User: A tryptophan sits among small alanines in the helical site on this target, a coiled coil domain-containing protein from Gammaproteobacteria. I want to understand how a minibinder fits there.

The target sequence is MSERQKHVDTMKAKIDEWNNDINEIEKKAKNASSDLNEEYQSQIGALKKQRDEAFVKLEEIQNTTDSAWQDVKSGAEDAWDAISHAFSSAKEKLFDKTGSK

The starting binder is NKEEDKIRLKELKKKKKRLKKELKKAIKESKEFVEEFLSKSDDGPSPEDVKKFFKTLQEGISEILDILFQIVRVAEEIKEVEIELELEQ

Predicted structure:
Amino acid sequence: MSERQKHVDTMKAKIDEWNNDINEIEKKAKNASSDLNEEYQSQIGALKKQRDEAFVKLEEIQNTTDSAWQDVKSGAEDAWDAISHAFSSAKEKLFDKTGSK
Amino acid sequence: NKEEDKIRLKELKKKKKRLKKELKKAIKESKEFVEEFLSKSDDGPSPEDVKKFFKTLQEGISEILDILFQIVRVAEEIKEVEIELELEQ
Repeated sequence: MSERQKHVDTMKAKIDEWNNDINEIEKKAKNASSDLNEEYQSQIGALKKQRDEAFVKLEEIQNTTDSAWQDVKSGAEDAWDAISHAFSSAKEKLFDKTGSK
Repeated sequence: NKEEDKIRLKELKKKKKRLKKELKKAIKESKEFVEEFLSKSDDGPSPEDVKKFFKTLQEGISEILDILFQIVRVAEEIKEVEIELELEQ
């Protein structure tokens, strides 16, 4: 598996992880008794649509030239690191001060 | 045609530089947004605050991906124009 493929696969996996975190937090915010309501289901649908659009863009980035990849690689890494830190910090604040890593 | 290609190349390189600055700004704004969220009151954020935070962060992810994609497309076009200019020598 190429180095670029590993980076793109990791970015995709992170999107799925973040969407799962959003779902868990949305459940807690709305109370478990409301998890079947229309608003909750609409939000889940929107998450799936956004994920699919992101995956299409990541596939296009995977298939670009080596020079174009080098132009975006470090910026993509910086962005994903910042977002991963954001999700980890928010989860720790919301769920448990000791965190579960 | 050669002069047109030189003008286009200059404009594409300027656009790429602008997009890279936009990417750094979007990342910085995401970091600042997270810091503001974490500094909320002693009682912690409300469920509504958390919901808004993640929605805004999702929108930031979409923006960042769009910028990355635009940089990729501009970089590809720069290479195409450079090849055309070499063939016109």

Reply: The binder lays two helices against the target, with hydrophobic side chains in the middle and charged ones at the edges. All structures and binding effects here are inferred by computation, not observed. Each candidate mutates the binder and is compared with the current lead, initially the starting design.

User: What happens with F54H and R73L? F54 rests against the target's I22, I25, F87 and A90, and R73 forms a salt bridge with its E60.

Reply: The modelled interface deteriorates sharply, so the starting design stays. H54 meets the target's Q43 and L94, while L73 has no lasting partner. A more polar ring and a lost charge pair could both contribute.

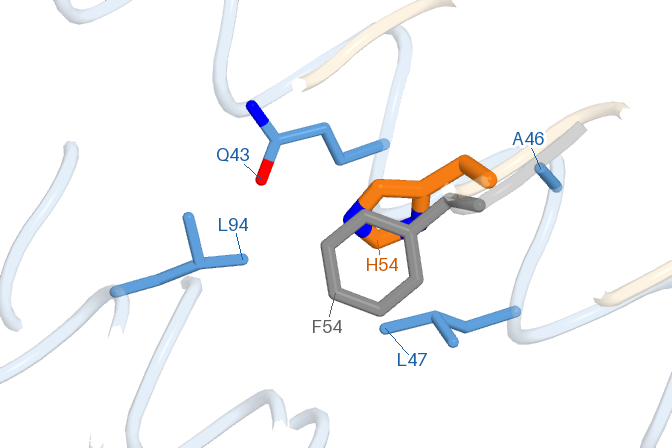
F54H near the target's Q43, L47 and L94, with the old binder overlaid on the new pose: old side chain gray, new one orange, target residues blue. Throughout, dashed lines are the polar contacts of just the one model drawn; the text follows the consensus of the predictions, so the two can differ.

User: And V34S? The valine contacts the target's A86.

Reply: It is predicted to strengthen binding and becomes the current lead. S34 only grazes the target's H85, A86 and S89, while binder E35 gains contact with H85 and binder L65 with the target's K57. The smaller residue may let the helices settle differently.

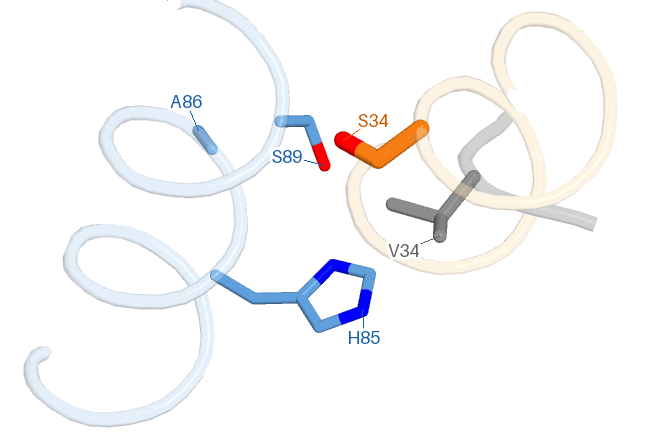
V34S beside the target's H85, A86 and S89.

User: How about F37L with L65I? F37 touches the target's K93, and L65 its A54, K57, W80 and I83.

Reply: Predicted binding is essentially unchanged, and neither is kept. L37 has no consistent contact, and I65 retains the target's A54 and I83. New contacts elsewhere may offset the losses.

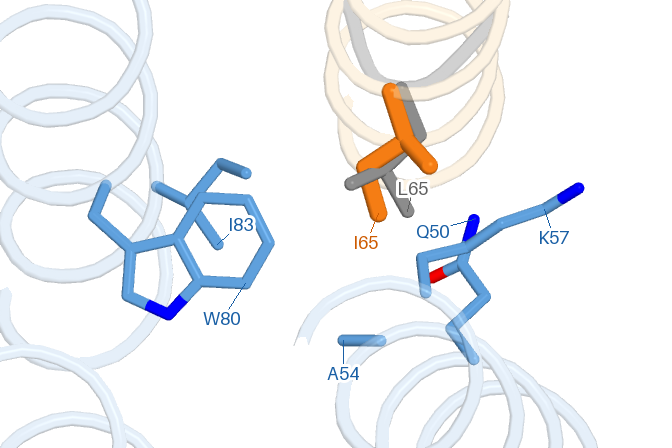
L65I with the target's A54, K57, W80 and I83.

User: What about S34Q and L68A? S34 skims the target's H85, A86 and S89, while L68 nestles against its I61, A76 and W80.

Reply: The pair is predicted to destabilize the complex severely and is dropped. Q34 hydrogen-bonds to the target's H85 and the backbone of A86, but A68 merely brushes its V72. Lost hydrophobic packing is a plausible cause, though the mutations are not separated.

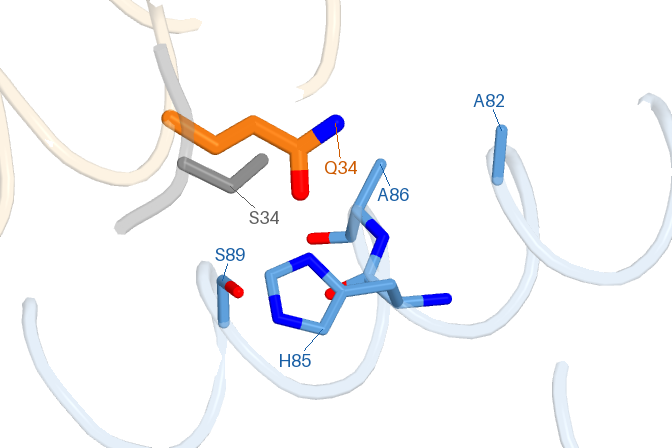
S34Q near the target's H85, A86 and S89.

User: Take L57F and Q58R. L57 contacts the target's A86, and Q58 hydrogen-bonds to its Q43 and Q50.

Reply: The modelled interface holds about level, so the current lead stays. F57 adds the target's L47 and F87, and R58 keeps bonds to both glutamines. Larger residues apparently fit, but binder F37 and L65 lose contacts.

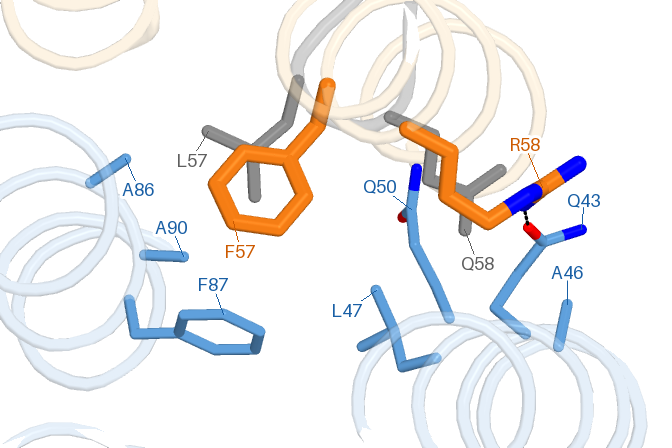
Q58R and L57F among the target's Q43, L47, Q50, A86 and F87.

User: What do V50W and A75I do? V50 lies against the target's Y40, and A75 against its A68.

Reply: They are predicted to weaken binding and are discarded. W50 additionally reaches the target's A90, K93 and L94, and I75 its D71. However, binder K20 loses contact with D71, and Q58 loses its backbone bond to the target's Q50. The added bulk may displace neighbours.

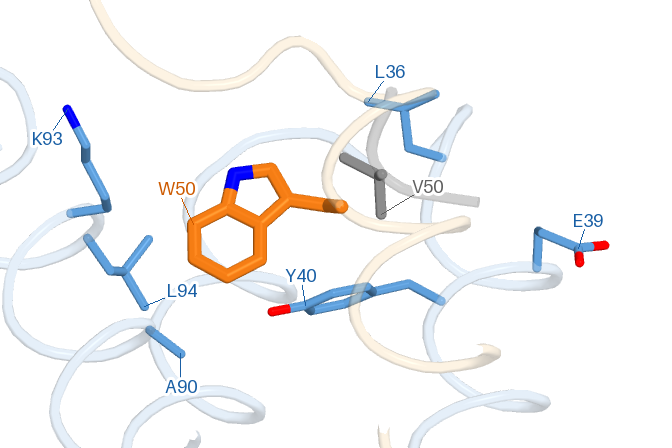
V50W with the target's Y40, A90, K93 and L94.

User: And K16L with F69P? K16 makes a salt bridge to the target's D71, and F69 leans on its K57 and E60.

Reply: Predicted binding hardly moves, and the current lead remains. L16 scarcely reaches D71, and P69 retains only K57. These contacts may be dispensable, although the contacts don't explain why a helix-disrupting proline is tolerated.

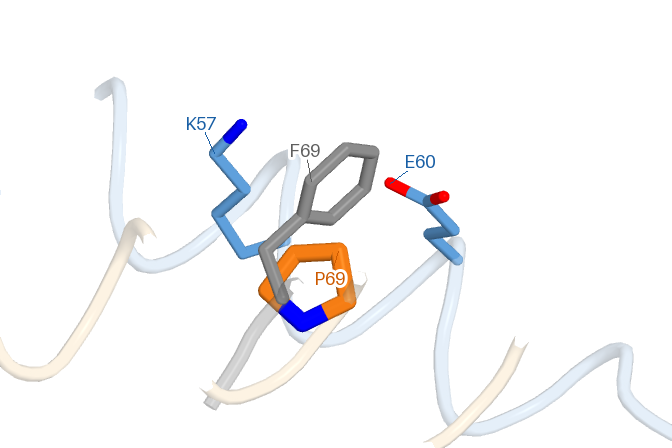
F69P beside the target's K57 and E60.

User: What about A75T alone, where the alanine faces the target's A68?

Reply: This is predicted to impair binding, so alanine stays. T75 touches the target's S67 and A68 and hydrogen-bonds to its D71, but binder Q58 again loses its backbone bond to the target's Q50. Threonine and isoleucine both branch near the backbone, which may suit this close helical approach poorly.

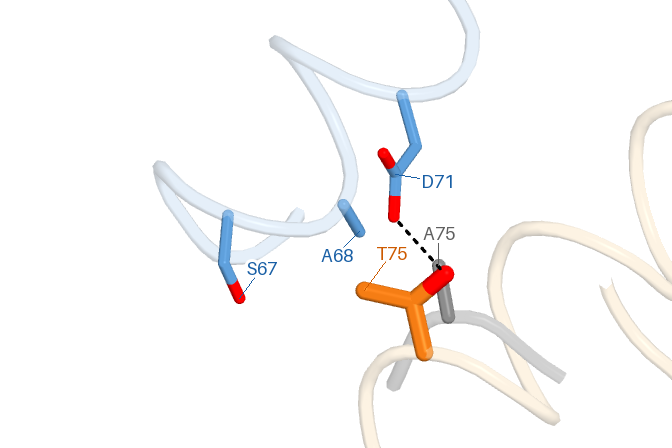
A75T with the target's S67, A68 and D71.

User: Consider L68W and E76G. L68 meets the target's I61, A76 and W80, and E76 hydrogen-bonds to its T64.

Reply: The modelled interface deteriorates greatly, and both are rejected. W68 keeps those partners, adds the target's M11 and bonds to the backbone of its V72, while G76 loses the T64 bond. The large ring may shift the fit, or glycine may loosen the helix.

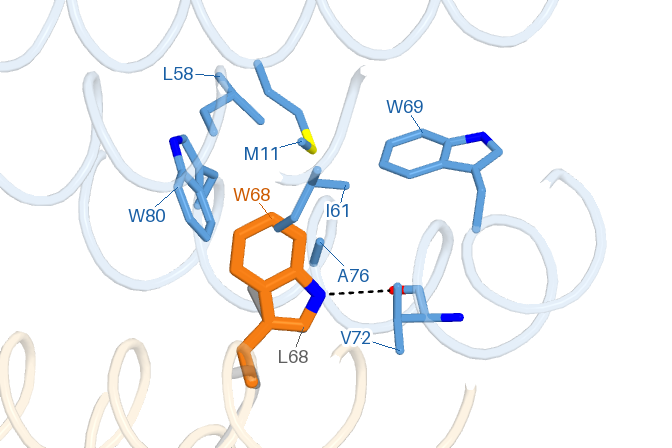
L68W among the target's M11, I61, V72, A76 and W80.

User: How does Q58P fare with L65I? Q58 bonds to the target's Q43 and Q50, and L65 contacts its A54, K57, W80 and I83.

Reply: There is little predicted change, so neither is adopted. P58 lies against the target's A46 and L47, and I65 keeps A54 and K57. Nonpolar contact may substitute for the glutamine's hydrogen bonds.

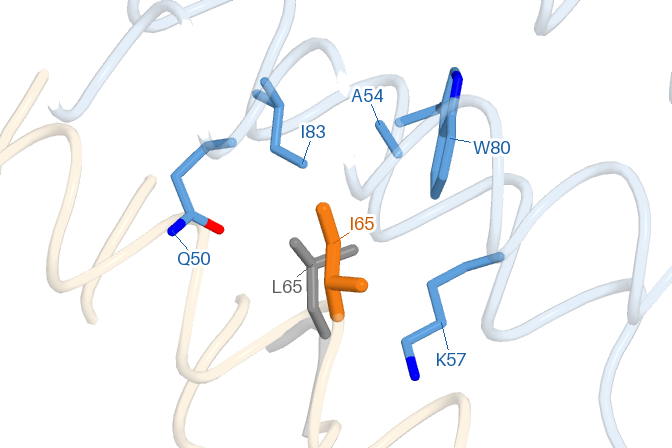
L65I near the target's A54, K57, W80 and I83.

User: And K51E with E76D? K51 touches the target's E39, and E76 bonds to its T64.

Reply: The complex is predicted to be about as stable, leaving the current lead in place. E51 puts like charges together at E39, while D76 bonds to the target's T64 and T65. These effects may cancel, or both may be small.

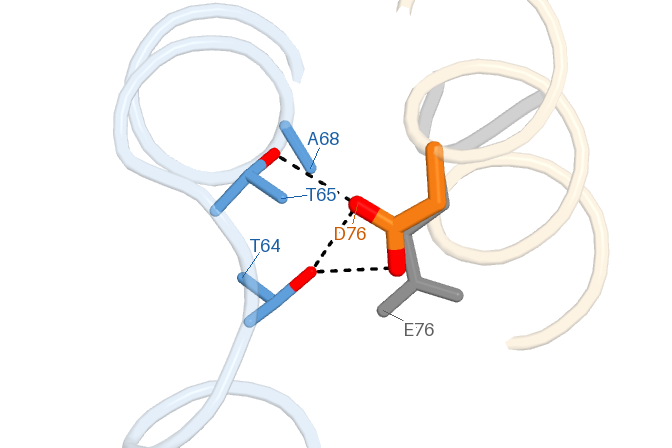
E76D with the target's T64, T65 and A68.

User: What does K16R do to the lysine's salt bridge with the target's D71?

Reply: Predicted binding stays much the same, and lysine is retained. R16 makes the same bridge, as expected of another long, positive side chain.

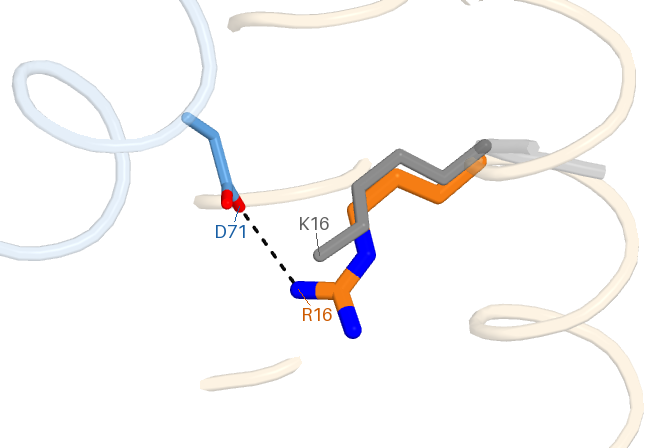
K16R beside the target's D71.

User: How about L38N and F54L? L38 contacts the target's S89, and F54 now sits against its Y40, Q43, L47 and L94.

Reply: Together they are predicted to stabilize the complex, and this candidate becomes the current lead. N38 has no persistent partner, L54 keeps Q43, and binder S62 gains a backbone bond to the target's Q50. Leucine may ease the fit while staying nonpolar, unlike histidine, but the contacts don't clearly explain the gain or assign it to either mutation.

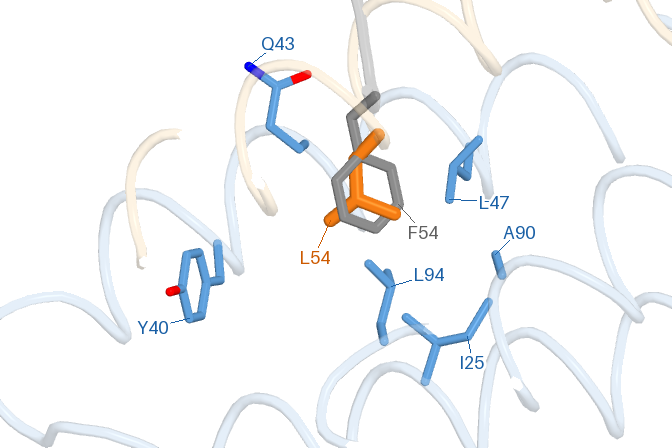
F54L among the target's Y40, Q43, L47 and L94.

User: What about S30A and K31Q? S30 lightly touches the target's A82 and A86, while K31 contacts A82 and forms a salt bridge with its D81.

Reply: The modelled interface deteriorates, so both are left behind. Each new residue only grazes A82, and binder I27 loses contact with it. Removing the charge pair may loosen this helix's hold, though S30A could contribute.

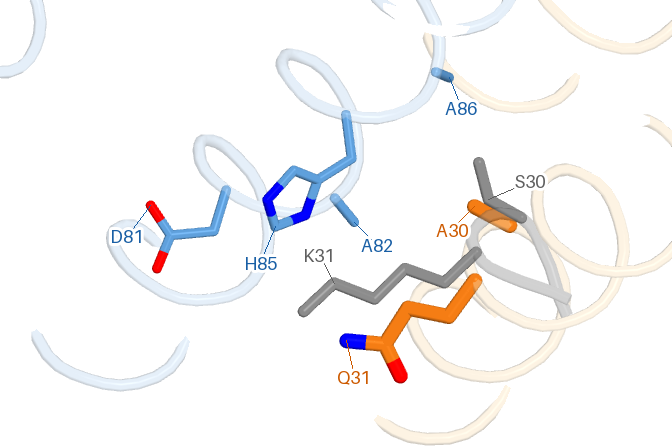
K31Q and S30A near the target's D81, A82 and A86.

User: And E35D with P47D? E35 just reaches the target's H85, and P47 rests on its L36.

Reply: This candidate is predicted to weaken binding and is not kept. D35 hydrogen-bonds to H85, but D47 has little contact with L36, and binder K31 loses its bridge to the target's D81. A carboxylate probably suits the leucine less well than proline's ring does.

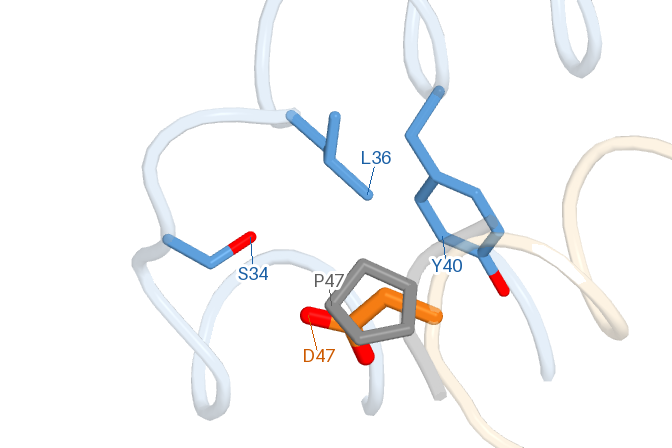
P47D with the target's S34, L36 and Y40.

User: What happens with L65Q? The leucine contacts the target's A54, K57, W80 and I83.

Reply: It is predicted to impair binding severely, so leucine stays. Q65 keeps A54 and K57 and bonds to the backbone of the target's Q50, but loses W80 and I83. Isoleucine also gave up some of these contacts and was tolerated, so the likelier problem is a polar amide in a hydrophobic patch.

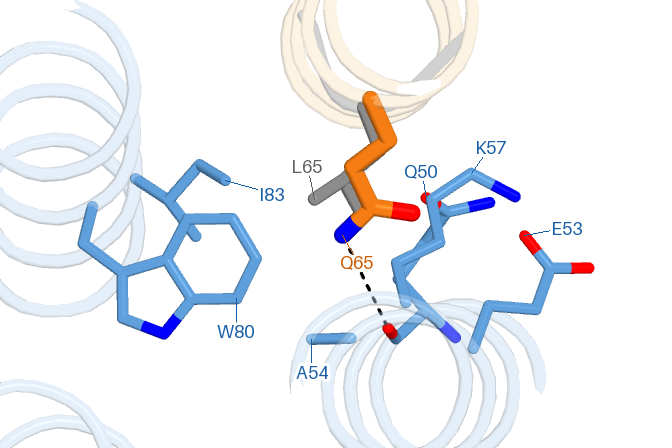
L65Q among the target's Q50, A54, K57, W80 and I83.

User: And S34V with Q58V? S34 now makes a backbone bond to the target's K93, and Q58 touches its A46 and Q50.

Reply: The modelled interface improves, and this becomes the current lead. V34 contacts the target's H85 and A86, V58 its A46 and L47, and binder L57 gains the target's F87. Valine plausibly suits the nonpolar surface facing position 58. Still, this reverses the earlier favorable V34S, so either Q58V outweighs a cost or the preference at 34 depends on context.

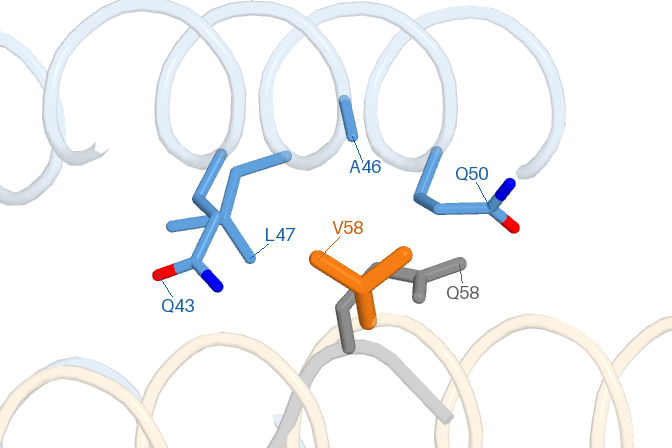
Q58V with the target's Q43, A46, L47 and Q50.

User: Which design is best overall?

Reply: That one, carrying L38N, F54L and Q58V, with V34 restored. It is predicted to bind far more strongly than the start, with a confidently modelled interface.

Its sequence is NKEEDKIRLKELKKKKKRLKKELKKAIKESKEFVEEFNSKSDDGPSPEDVKKFLKTLVEGISEILDILFQIVRVAEEIKEVEIELELEQ

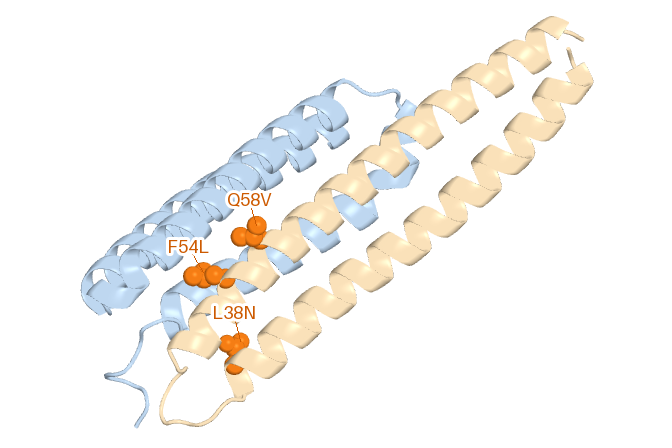
The whole final complex, with the target pale blue, the binder pale orange and side chains that differ from the start as orange spheres.

User: So what does this target want from a binder?

Reply: The predictions favor medium-sized hydrophobic side chains along the binder's second helix. The clearest case is binder L65, facing the target's A54 and W80. Binder L68 meets the target's I61, V72 and A76, while binder L54, L57 and V58 cover its A46, L47, F87 and L94, although that evidence comes from paired mutations. Binder position 75 favors a small alanine opposite the target's A68, and position 34 accepts serine or valine depending on context.

At the edges, the best model pairs binder K16 and K20 with the target's D71, K51 with its E39, and R73 with its E60, though the charges at 16 and 51 appear negotiable. Binder N38 and E76 hydrogen-bond to the target's S89 and T64.

The predictions argue against glutamine at binder position 65 and branched residues at 75, and more tentatively against alanine or tryptophan at 68, histidine at 54, aspartate at 47 and glutamine at 31. They do not favor gaining a hydrogen bond at the expense of hydrophobic fit.